Side-chain changes in an antibody Fv against ferrous iron transport protein A

The target is ferrous iron transport protein A from Calditrichota: METRKRLTELLPGDQAIISKIEFADGETVRLRDLGLNEGIPVRVVRYAPLGDPIEIKFRGFYLSMRKAIARHVLVAESEKAADEVTAL

The starting Fv has a heavy chain (HC) and a light chain (LC), each numbered sequentially: VH: QVQLQESGPGLVQPSQSLSITCTVSGFPLKDFFFHWVRQSPGKGLEWLGVIAQYDITLYNAAFISRLSISKDNSKSQVFFKMNSLQTNDTAIYFCVRDQEGLIVLAYWGQGTLVTVSA VL: DVLMTQTPLSLPVSLGDQASISCRSSQTLVKRNGNNGLEWYLQKPGQSPKLLIYKASNRQSGVPDRFSGSGSGTDFTLKISRVEAADLGVYYCFQTNQSPWTFGGGTKLEIK

Backbone model:
Amino acid sequence: METRKRLTELLPGDQAIISKIEFADGETVRLRDLGLNEGIPVRVVRYAPLGDPIEIKFRGFYLSMRKAIARHVLVAESEKAADEVTAL
Amino acid sequence: QVQLQESGPGLVQPSQSLSITCTVSGFPLKDFFFHWVRQSPGKGLEWLGVIAQYDITLYNAAFISRLSISKDNSKSQVFFKMNSLQTNDTAIYFCVRDQEGLIVLAYWGQGTLVTVSA
Amino acid sequence: DVLMTQTPLSLPVSLGDQASISCRSSQTLVKRNGNNGLEWYLQKPGQSPKLLIYKASNRQSGVPDRFSGSGSGTDFTLKISRVEAADLGVYYCFQTNQSPWTFGGGTKLEIK
């Protein structure tokens, strides 16, 4: 329950709920514009052959991002299927 | 002042790959999201995907297996690649800049017609 | 997929008339933040679509105030209070609430 992980610590097939999105001083990434918010379930689909980028499924989209960005997304483990909570 | 211009092959044979380059001017590429949208007589307007900051990309799930969107900030270019084209992929393909702070299709290129025919 | 149904398919008008175009969605477009993920676009002949309205009722900069959007949930309306020749073309609604984001089939505004 209480263990937070970075998105990059999940393996293909793992599911989680976004708990927090953090970035270093002064940097802003418009992830909320894409609907990537706290409370949204995600599933790791795969890592590219060289281990980067990570591909996730959320809200019915497939999203690809580099691990350097994904490490700022904190998640909590979830047993829910991503499809059960794809509503916006 | 804000300009987007798509450049594509025009004619493509079935099963081939499609590559389109969107050249932008009037603004720094890295600060904005770029969508790809197509328009065909059979399916009308379809949203295909978006590339955001740090090359974060979102894809319409129907196209994920064959679509790749990328960009080169130094060249002010956004790239669209789609594999395994069929005749129902015939459409006008648009490069579209998002409006800051919103997910809206604010600035459209003129579009490039891609015809898929044997 | 969210189905976006526009009516009428064709709307003949005289210049100076009021026009009203309907867009209905198969699922609610109310986002978690309370905004409606609904936009309106005009495509004039031979041109690319142009954004008119976002969040169901907000006019894009440069769009005349004779255009107004209304509605919430699944029922949305675009009104043009006094149609001008520059308003002729095909109007599309577009939803950004659920994946994939989808367009309506269009409504052609044309002269009687």

All structures and outcomes here come from computation, and none has been measured.

In the first round, the predicted grip of the variant with leucine in place of HC Phe33, valine in place of HC Leu58 and isoleucine in place of LC Ser99 loosens sharply. In the parent, the best design so far, HC Phe33 rests against target Arg30 and Leu34, HC Leu58 meets the target's hydrophobic Leu34, Phe58, Phe61 and Leu63, and LC Ser99 hydrogen-bonds to the backbone of target Gly60. The variant cannot be placed reliably, perhaps because the smaller HC side chains leave this surface underfilled.

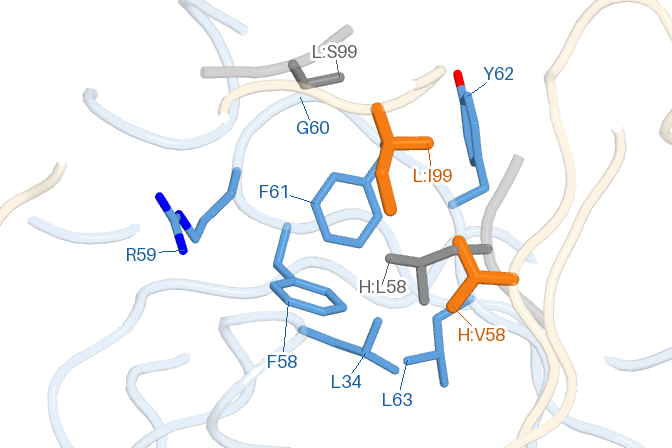
Valine at HC 58 and isoleucine at LC 99 near target Leu34, Gly60 and Phe61, with old side chains gray, new ones orange and target residues blue. Each close-up shows one of several predicted models, with close polar atoms joined by dashes; only those that persist from model to model count as bonds in the text.

For predicted binding, tryptophan in place of HC Asp98, glutamine in place of HC Leu102 and tyrosine in place of LC Arg32 are together highly detrimental. Both HC positions lie in CDR-H3 and hold target Arg30 in the parent, by a salt bridge and a backbone hydrogen bond respectively. Tryptophan cannot supply that charge, but without a dependable model of the complex the cause stays uncertain.

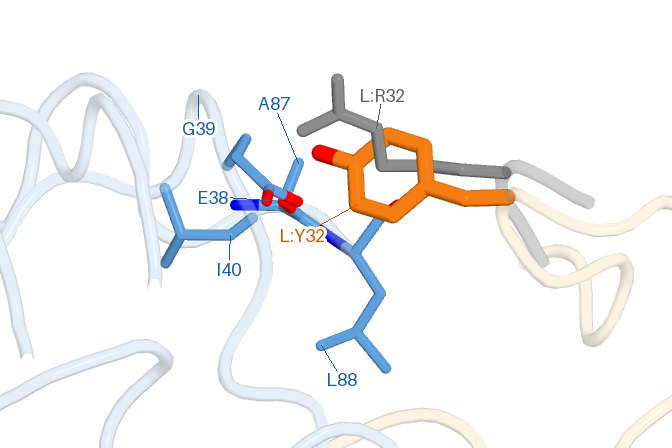
Tyrosine at LC 32, laid onto the parent's pose, near target Glu38 and Leu88.

Under glutamine in place of HC Asp55, leucine in place of HC Ile103, valine in place of LC Arg32 and glutamine in place of LC Ser99, computed affinity goes down. HC 103 eases off target Asp33, and LC 99 loses its hydrogen bond to target Gly60. HC Trp47 also leaves target Phe61, and HC Tyr59 loses its backbone bond to target Tyr62, suggesting a disturbed fit along that strand.

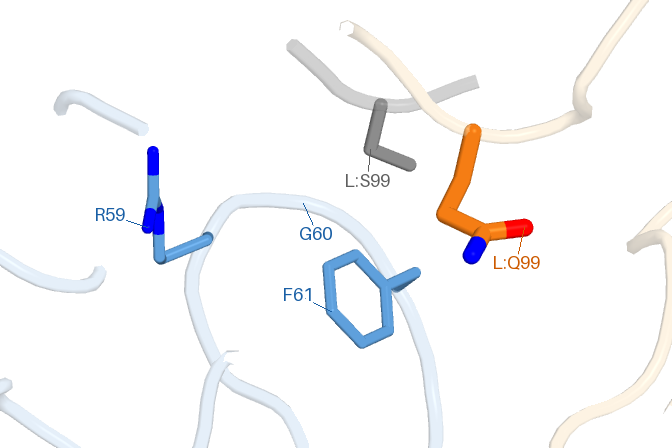
Glutamine at LC 99 beside target Arg59, Gly60 and Phe61.

With arginine in place of HC Gln53, methionine in place of HC Ile103 and lysine in place of LC Arg32, the modelled grip loosens greatly. The parent's HC Gln53, in CDR-H2, lies against target Val29 and Arg30. An arginine there might be repelled by the like charge, although no trustworthy pose shows this.

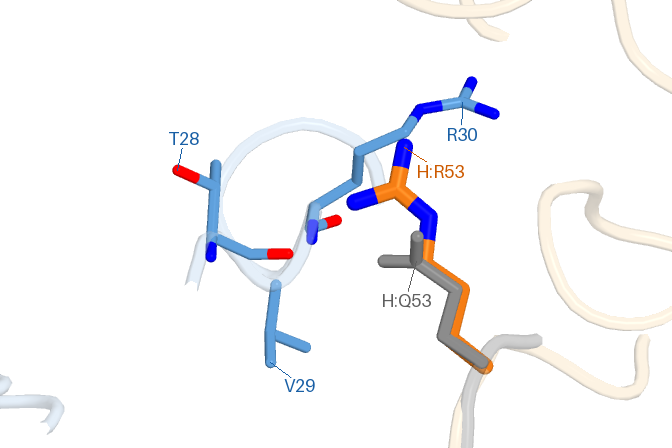
Arginine at HC 53, laid onto the parent's pose, near target Val29 and Arg30.

Lysine in place of HC Phe33, phenylalanine in place of HC Leu58 and leucine in place of HC Tyr59 are predicted to be severely detrimental to binding. The variant finds no settled orientation. Plausibly, lysine brings a charge against target Leu34, while phenylalanine crowds the space beside target Phe58 and Phe61.

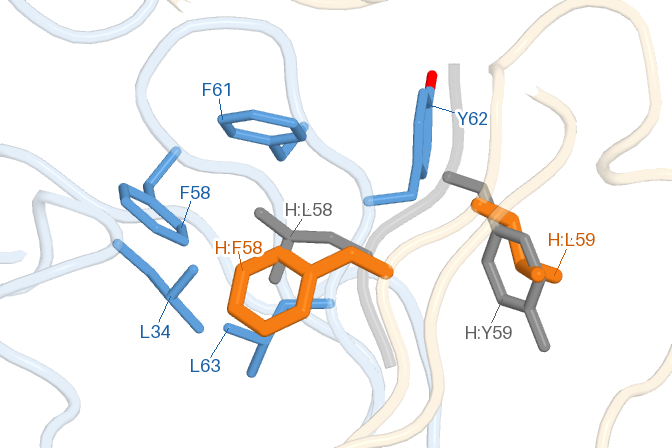
Phenylalanine at HC 58 and leucine at HC 59 near target Phe58, Phe61 and Tyr62.

Under glutamine in place of HC Phe33, leucine in place of LC Arg32 and valine in place of LC Trp101, expected affinity goes down steeply. The changes remove aromatic rings that cover target Leu34 and Phe61. Lost hydrophobic packing is a likely cause, though the variant's own contacts are unresolved.

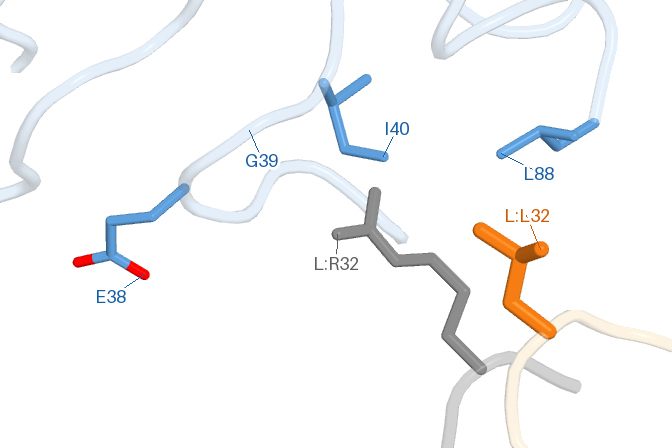
Leucine at LC 32 near target Glu38, Ile40 and Leu88.

The predicted grip of the variant with glutamate in place of HC Gln53, histidine in place of HC Asp55, phenylalanine in place of HC Thr57 and tryptophan in place of LC Arg32 loosens markedly. The HC changes all fall in CDR-H2, where the parent's HC Thr57 pairs its backbone with that of target Ser64. No convincing complex emerges, and no single change can be blamed.

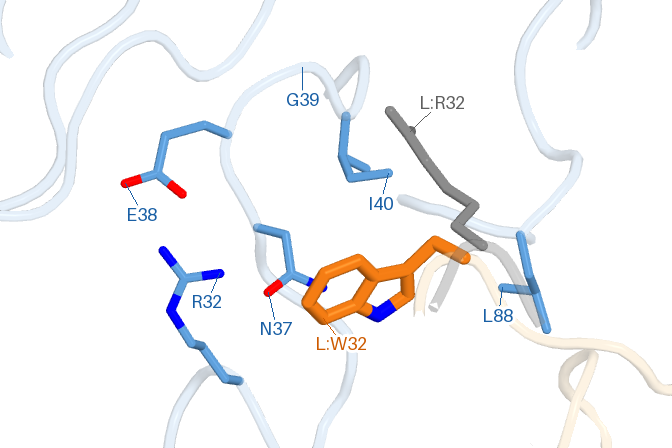
Tryptophan at LC 32, laid onto the parent's pose, near target Asn37, Glu38 and Leu88.

For predicted binding, valine in place of HC Phe34, isoleucine in place of HC Thr57, leucine in place of HC Ile103 and glycine in place of LC Gln98 are strongly beneficial, and this variant becomes the parent. HC 57 keeps its backbone bond to target Ser64, HC 103 still meets target Asp33, and the other changed positions make no lasting contact. New hydrogen bonds appear in CDR-L3, from the backbone of LC Asn97 to target Arg59 and from LC Ser99 to the backbone of target Phe61. The glycine between them may let the loop settle closer, but its effect is not isolated.

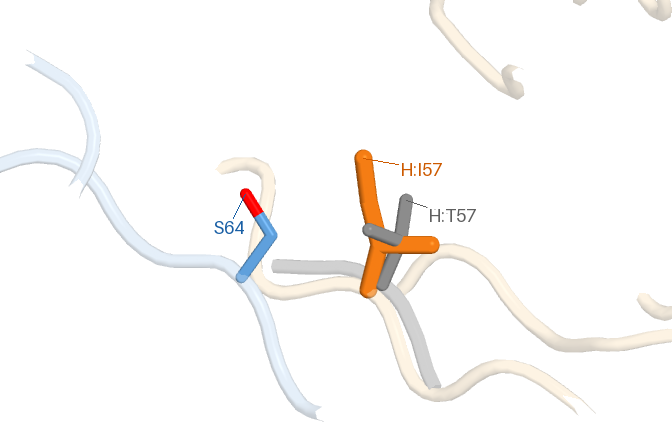
Isoleucine at HC 57 beside target Ser64.

Under tyrosine in place of both HC Asp55 and HC Leu102, and aspartate in place of both HC Tyr59 and LC Ser99, modelled affinity falls far. The variant has no reliable pose. In the parent, LC Ser99 bonds to the backbone of target Gly60 and Phe61, a close setting that may tolerate a charge poorly.

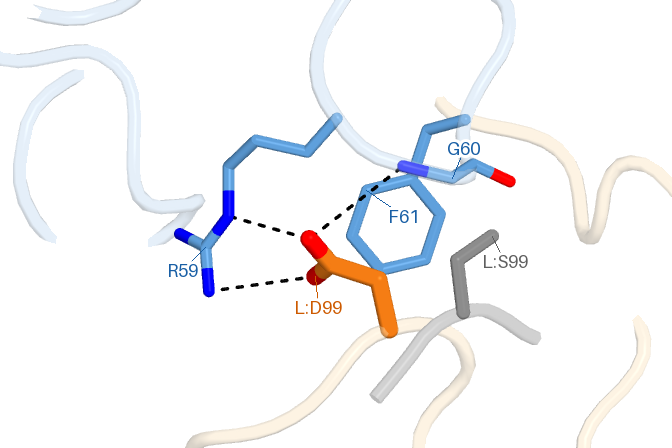
Aspartate at LC 99 beside target Arg59, Gly60 and Phe61.

With isoleucine in place of HC Asp31, leucine in place of both HC Tyr54 and HC Asp98, and threonine back in place of HC Ile57, the computed grip loosens sharply. Leucine can reproduce neither the tyrosine's hydrogen bond to target Glu27 nor the salt bridge from HC Asp98 to target Arg30. Either loss could contribute, but the variant's placement is too uncertain to tell.

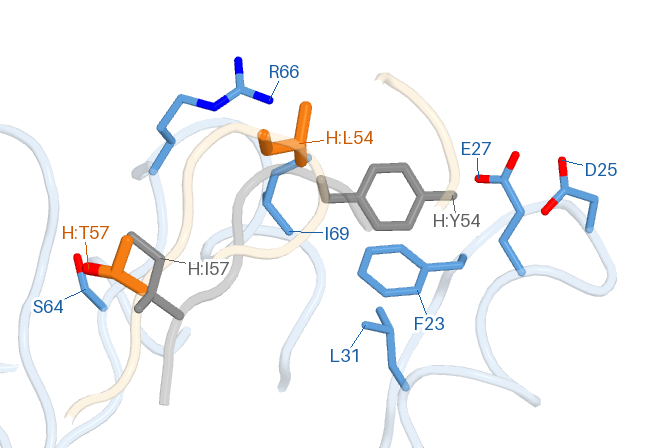
Leucine at HC 54 and threonine at HC 57, laid onto the parent's pose, near target Glu27, Ser64 and Ile69.

Phenylalanine in place of HC Tyr54, isoleucine in place of HC Leu58, tyrosine in place of LC Asn97 and leucine in place of LC Trp101 are very detrimental to predicted binding. The HC replacements keep much of their packing, but the hydrogen bonds to target Glu27 and Arg59 disappear. Target Phe61 loses its contacts with LC 101 and HC Trp47, along with its bond to LC Ser99. New bonds from HC Gln53 to the target backbone apparently fail to compensate.

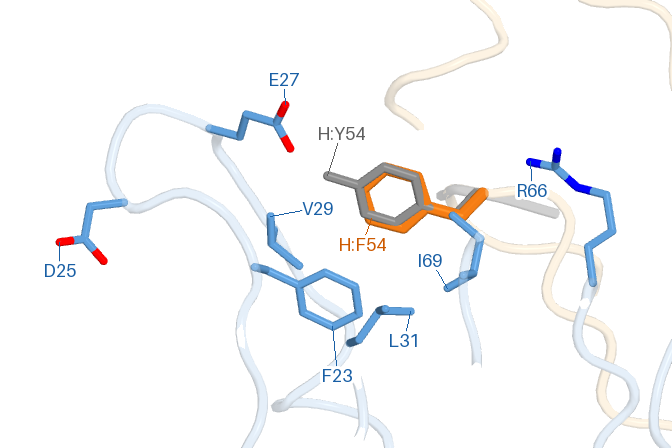
Phenylalanine at HC 54 near target Glu27, Val29, Leu31 and Ile69.

Under glutamate in place of HC Gln53, tyrosine in place of LC Asn35 and methionine in place of LC Trp101, predicted affinity goes up, and all three changes pass into the new parent. Where glutamine only grazes target Arg30, glutamate forms a salt bridge, while HC Asp98 gives up its own. The flexible methionine keeps contact with target Phe61, LC Tyr35 makes no stable contact, and LC Arg32 now lies against target Asn37. The new charge pair may help, although the same glutamate does not rescue the seventh round's variant.

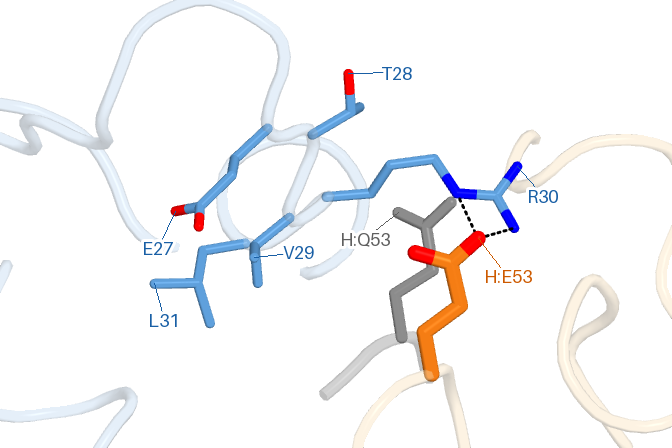
Glutamate at HC 53 near target Val29, Arg30 and Leu31.

The expected grip of the variant with serine in place of HC Asp98, leucine in place of HC Gln99 and proline in place of LC Lys31 loosens. None of these positions steadily touches the target before or after, so the effect seems indirect. LC Arg32 loses its packing with target Asn37 and its hydrogen bond to the backbone of target Glu38, possibly because the adjacent proline reshapes CDR-L1.

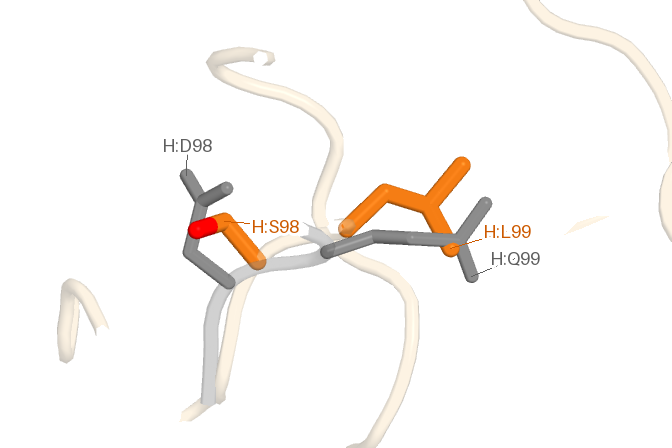
Serine at HC 98 and leucine at HC 99, with no target residue near enough to draw.

For modelled binding, leucine in place of HC Val50, proline in place of HC Asp55, valine in place of HC Ile57 and glutamate in place of HC Tyr59 are highly detrimental. In this parent HC Asp55 forms a salt bridge with target Arg66. Proline removes the charge and may distort the stretch that pairs with target Tyr62 and Ser64, though no credible pose is available to check.

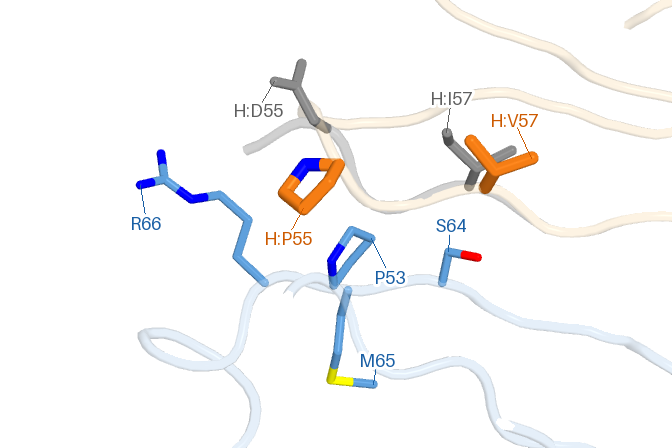
Proline at HC 55 and valine at HC 57 near target Ser64, Met65 and Arg66.

Under tryptophan in place of HC Phe32, proline in place of HC Leu58, lysine in place of LC Arg32 and serine in place of LC Gly98, computed affinity drops steeply. The binding mode becomes undefined. Proline is a reasonable suspect, since it removes the leucine's reach toward target Phe58, Phe61 and Leu63 and constrains the backbone between residues bonded to the target strand.

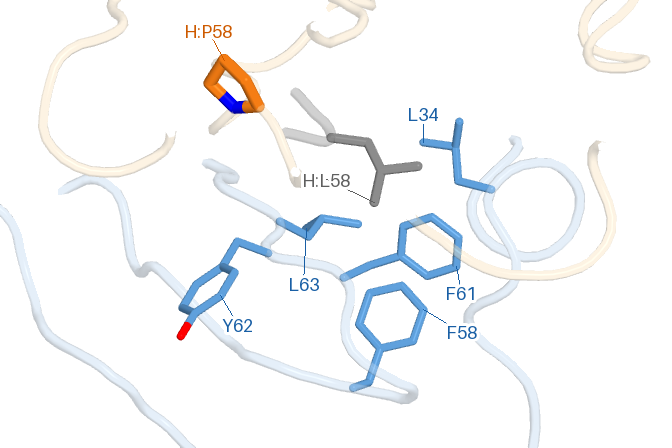
Proline at HC 58, laid onto the parent's pose, near target Phe58, Phe61 and Leu63.

With methionine in place of HC Leu58, asparagine in place of HC Tyr59 and leucine in place of HC Glu100, the predicted grip loosens. HC 59 keeps its backbone bond to target Tyr62, and HC 100 gains one to target Arg30. Methionine, however, trades target Phe58 and Leu63 for target Leu34, which HC Ile56 no longer covers, so poorer hydrophobic packing may outweigh the added bond.

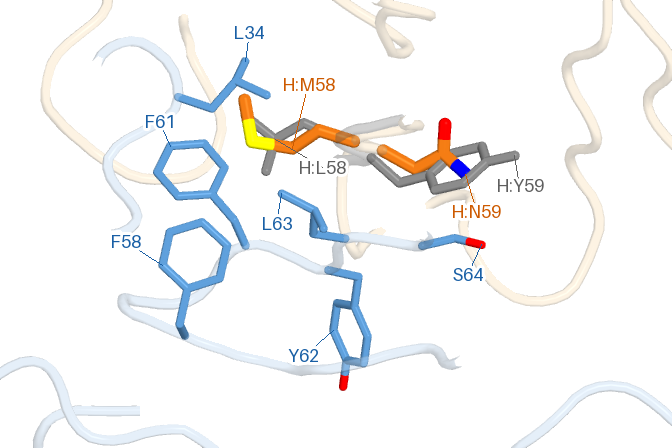
Methionine at HC 58 and asparagine at HC 59 near target Leu34, Phe61 and Tyr62.

Tyrosine in place of both HC Ala52 and HC Leu103, isoleucine in place of HC Leu58 and leucine in place of LC Asn97 are expected to be severely detrimental to binding. The parent's HC Ala52 and HC Leu103 both brush target Leu34. Large rings may not fit against its helix, but the variant cannot be positioned well enough to confirm a clash.

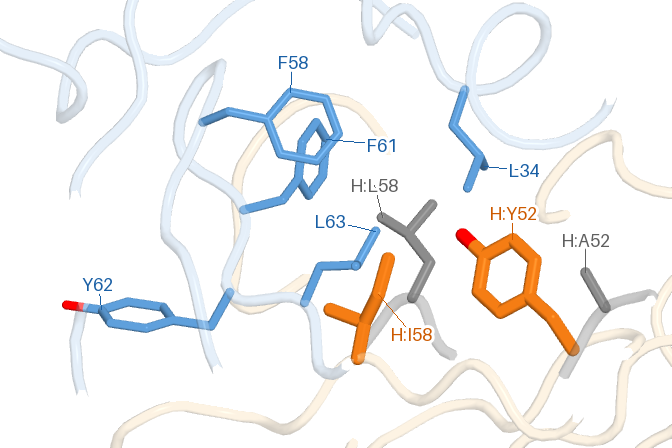
Isoleucine at HC 58 and tyrosine at HC 52 near target Leu34, Phe61 and Leu63.

Under aspartate in place of HC Phe32, tryptophan in place of HC Phe33 and tyrosine in place of LC Arg32, predicted affinity goes down. Tryptophan still covers target Arg30 and Leu34, while LC 32 shifts to target Gly35 and Arg59 and loses its bond to target Glu38. HC Tyr54, HC Ile56 and HC Leu58 each lose some packing, as though the larger ring displaces CDR-H2.

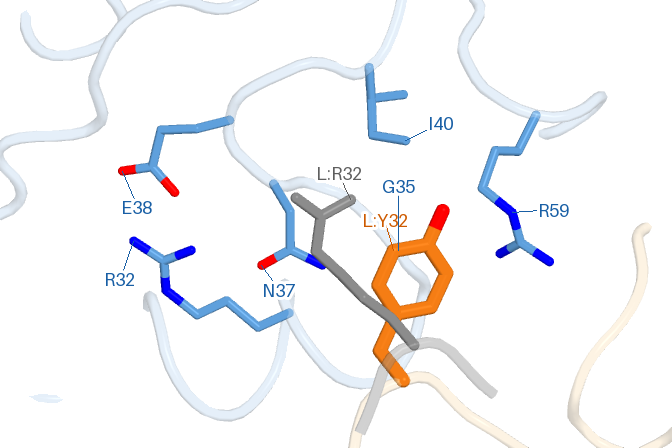
Tyrosine at LC 32 near target Gly35, Glu38 and Arg59.

The best design is the twelfth round's variant, which has a confidently modelled interface and is predicted to bind far better than the start. It carries HC Val34, HC Glu53, HC Ile57, HC Leu103, LC Tyr35, LC Gly98 and LC Met101: VH: QVQLQESGPGLVQPSQSLSITCTVSGFPLKDFFVHWVRQSPGKGLEWLGVIAEYDIILYNAAFISRLSISKDNSKSQVFFKMNSLQTNDTAIYFCVRDQEGLLVLAYWGQGTLVTVSA VL: DVLMTQTPLSLPVSLGDQASISCRSSQTLVKRNGYNGLEWYLQKPGQSPKLLIYKASNRQSGVPDRFSGSGSGTDFTLKISRVEAADLGVYYCFQTNGSPMTFGGGTKLEIK

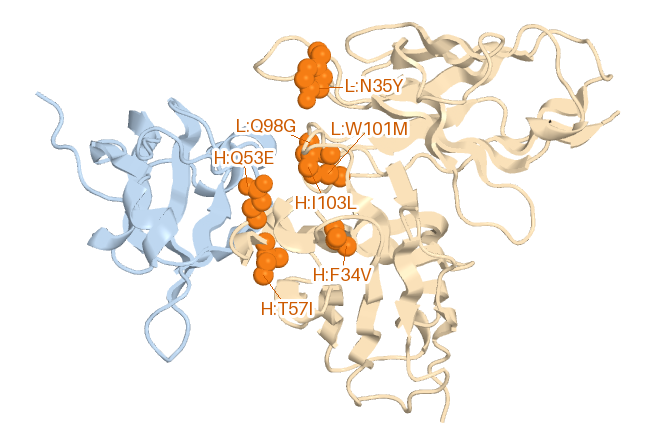
The final complex, with the target pale blue, the binder pale orange and side chains that differ from the start as orange spheres.

The predictions favor a binder that lays CDR-H2 along the target's strand, with the backbones of HC 57 and HC 59 bonded to target Ser64 and Tyr62. Around this pairing they favor hydrophobic cover: isoleucine at HC 56 against target Leu31, Leu34, Leu63 and Met65, leucine at HC 58 against target Phe58, Phe61 and Leu63, phenylalanine at HC 33 over target Leu34, and tyrosine at HC 54 by target Ile69. Acidic side chains at HC 53 and HC 55 complement target Arg30 and Arg66. In the light chain, the favored arrangement has a small hydrogen-bonding serine at LC 99 beside glycine at LC 98, methionine or tryptophan at LC 101 to reach target Phe61, and arginine at LC 32 by target Asn37 and Glu38.

The predictions disfavor every variant that replaces HC Phe33, HC Leu58, HC Tyr59 or LC Ser99, introduces proline in CDR-H2 or CDR-L1, or adds positive charge near target Arg30. Because each round combines several changes, these preferences describe combinations more securely than individual residues.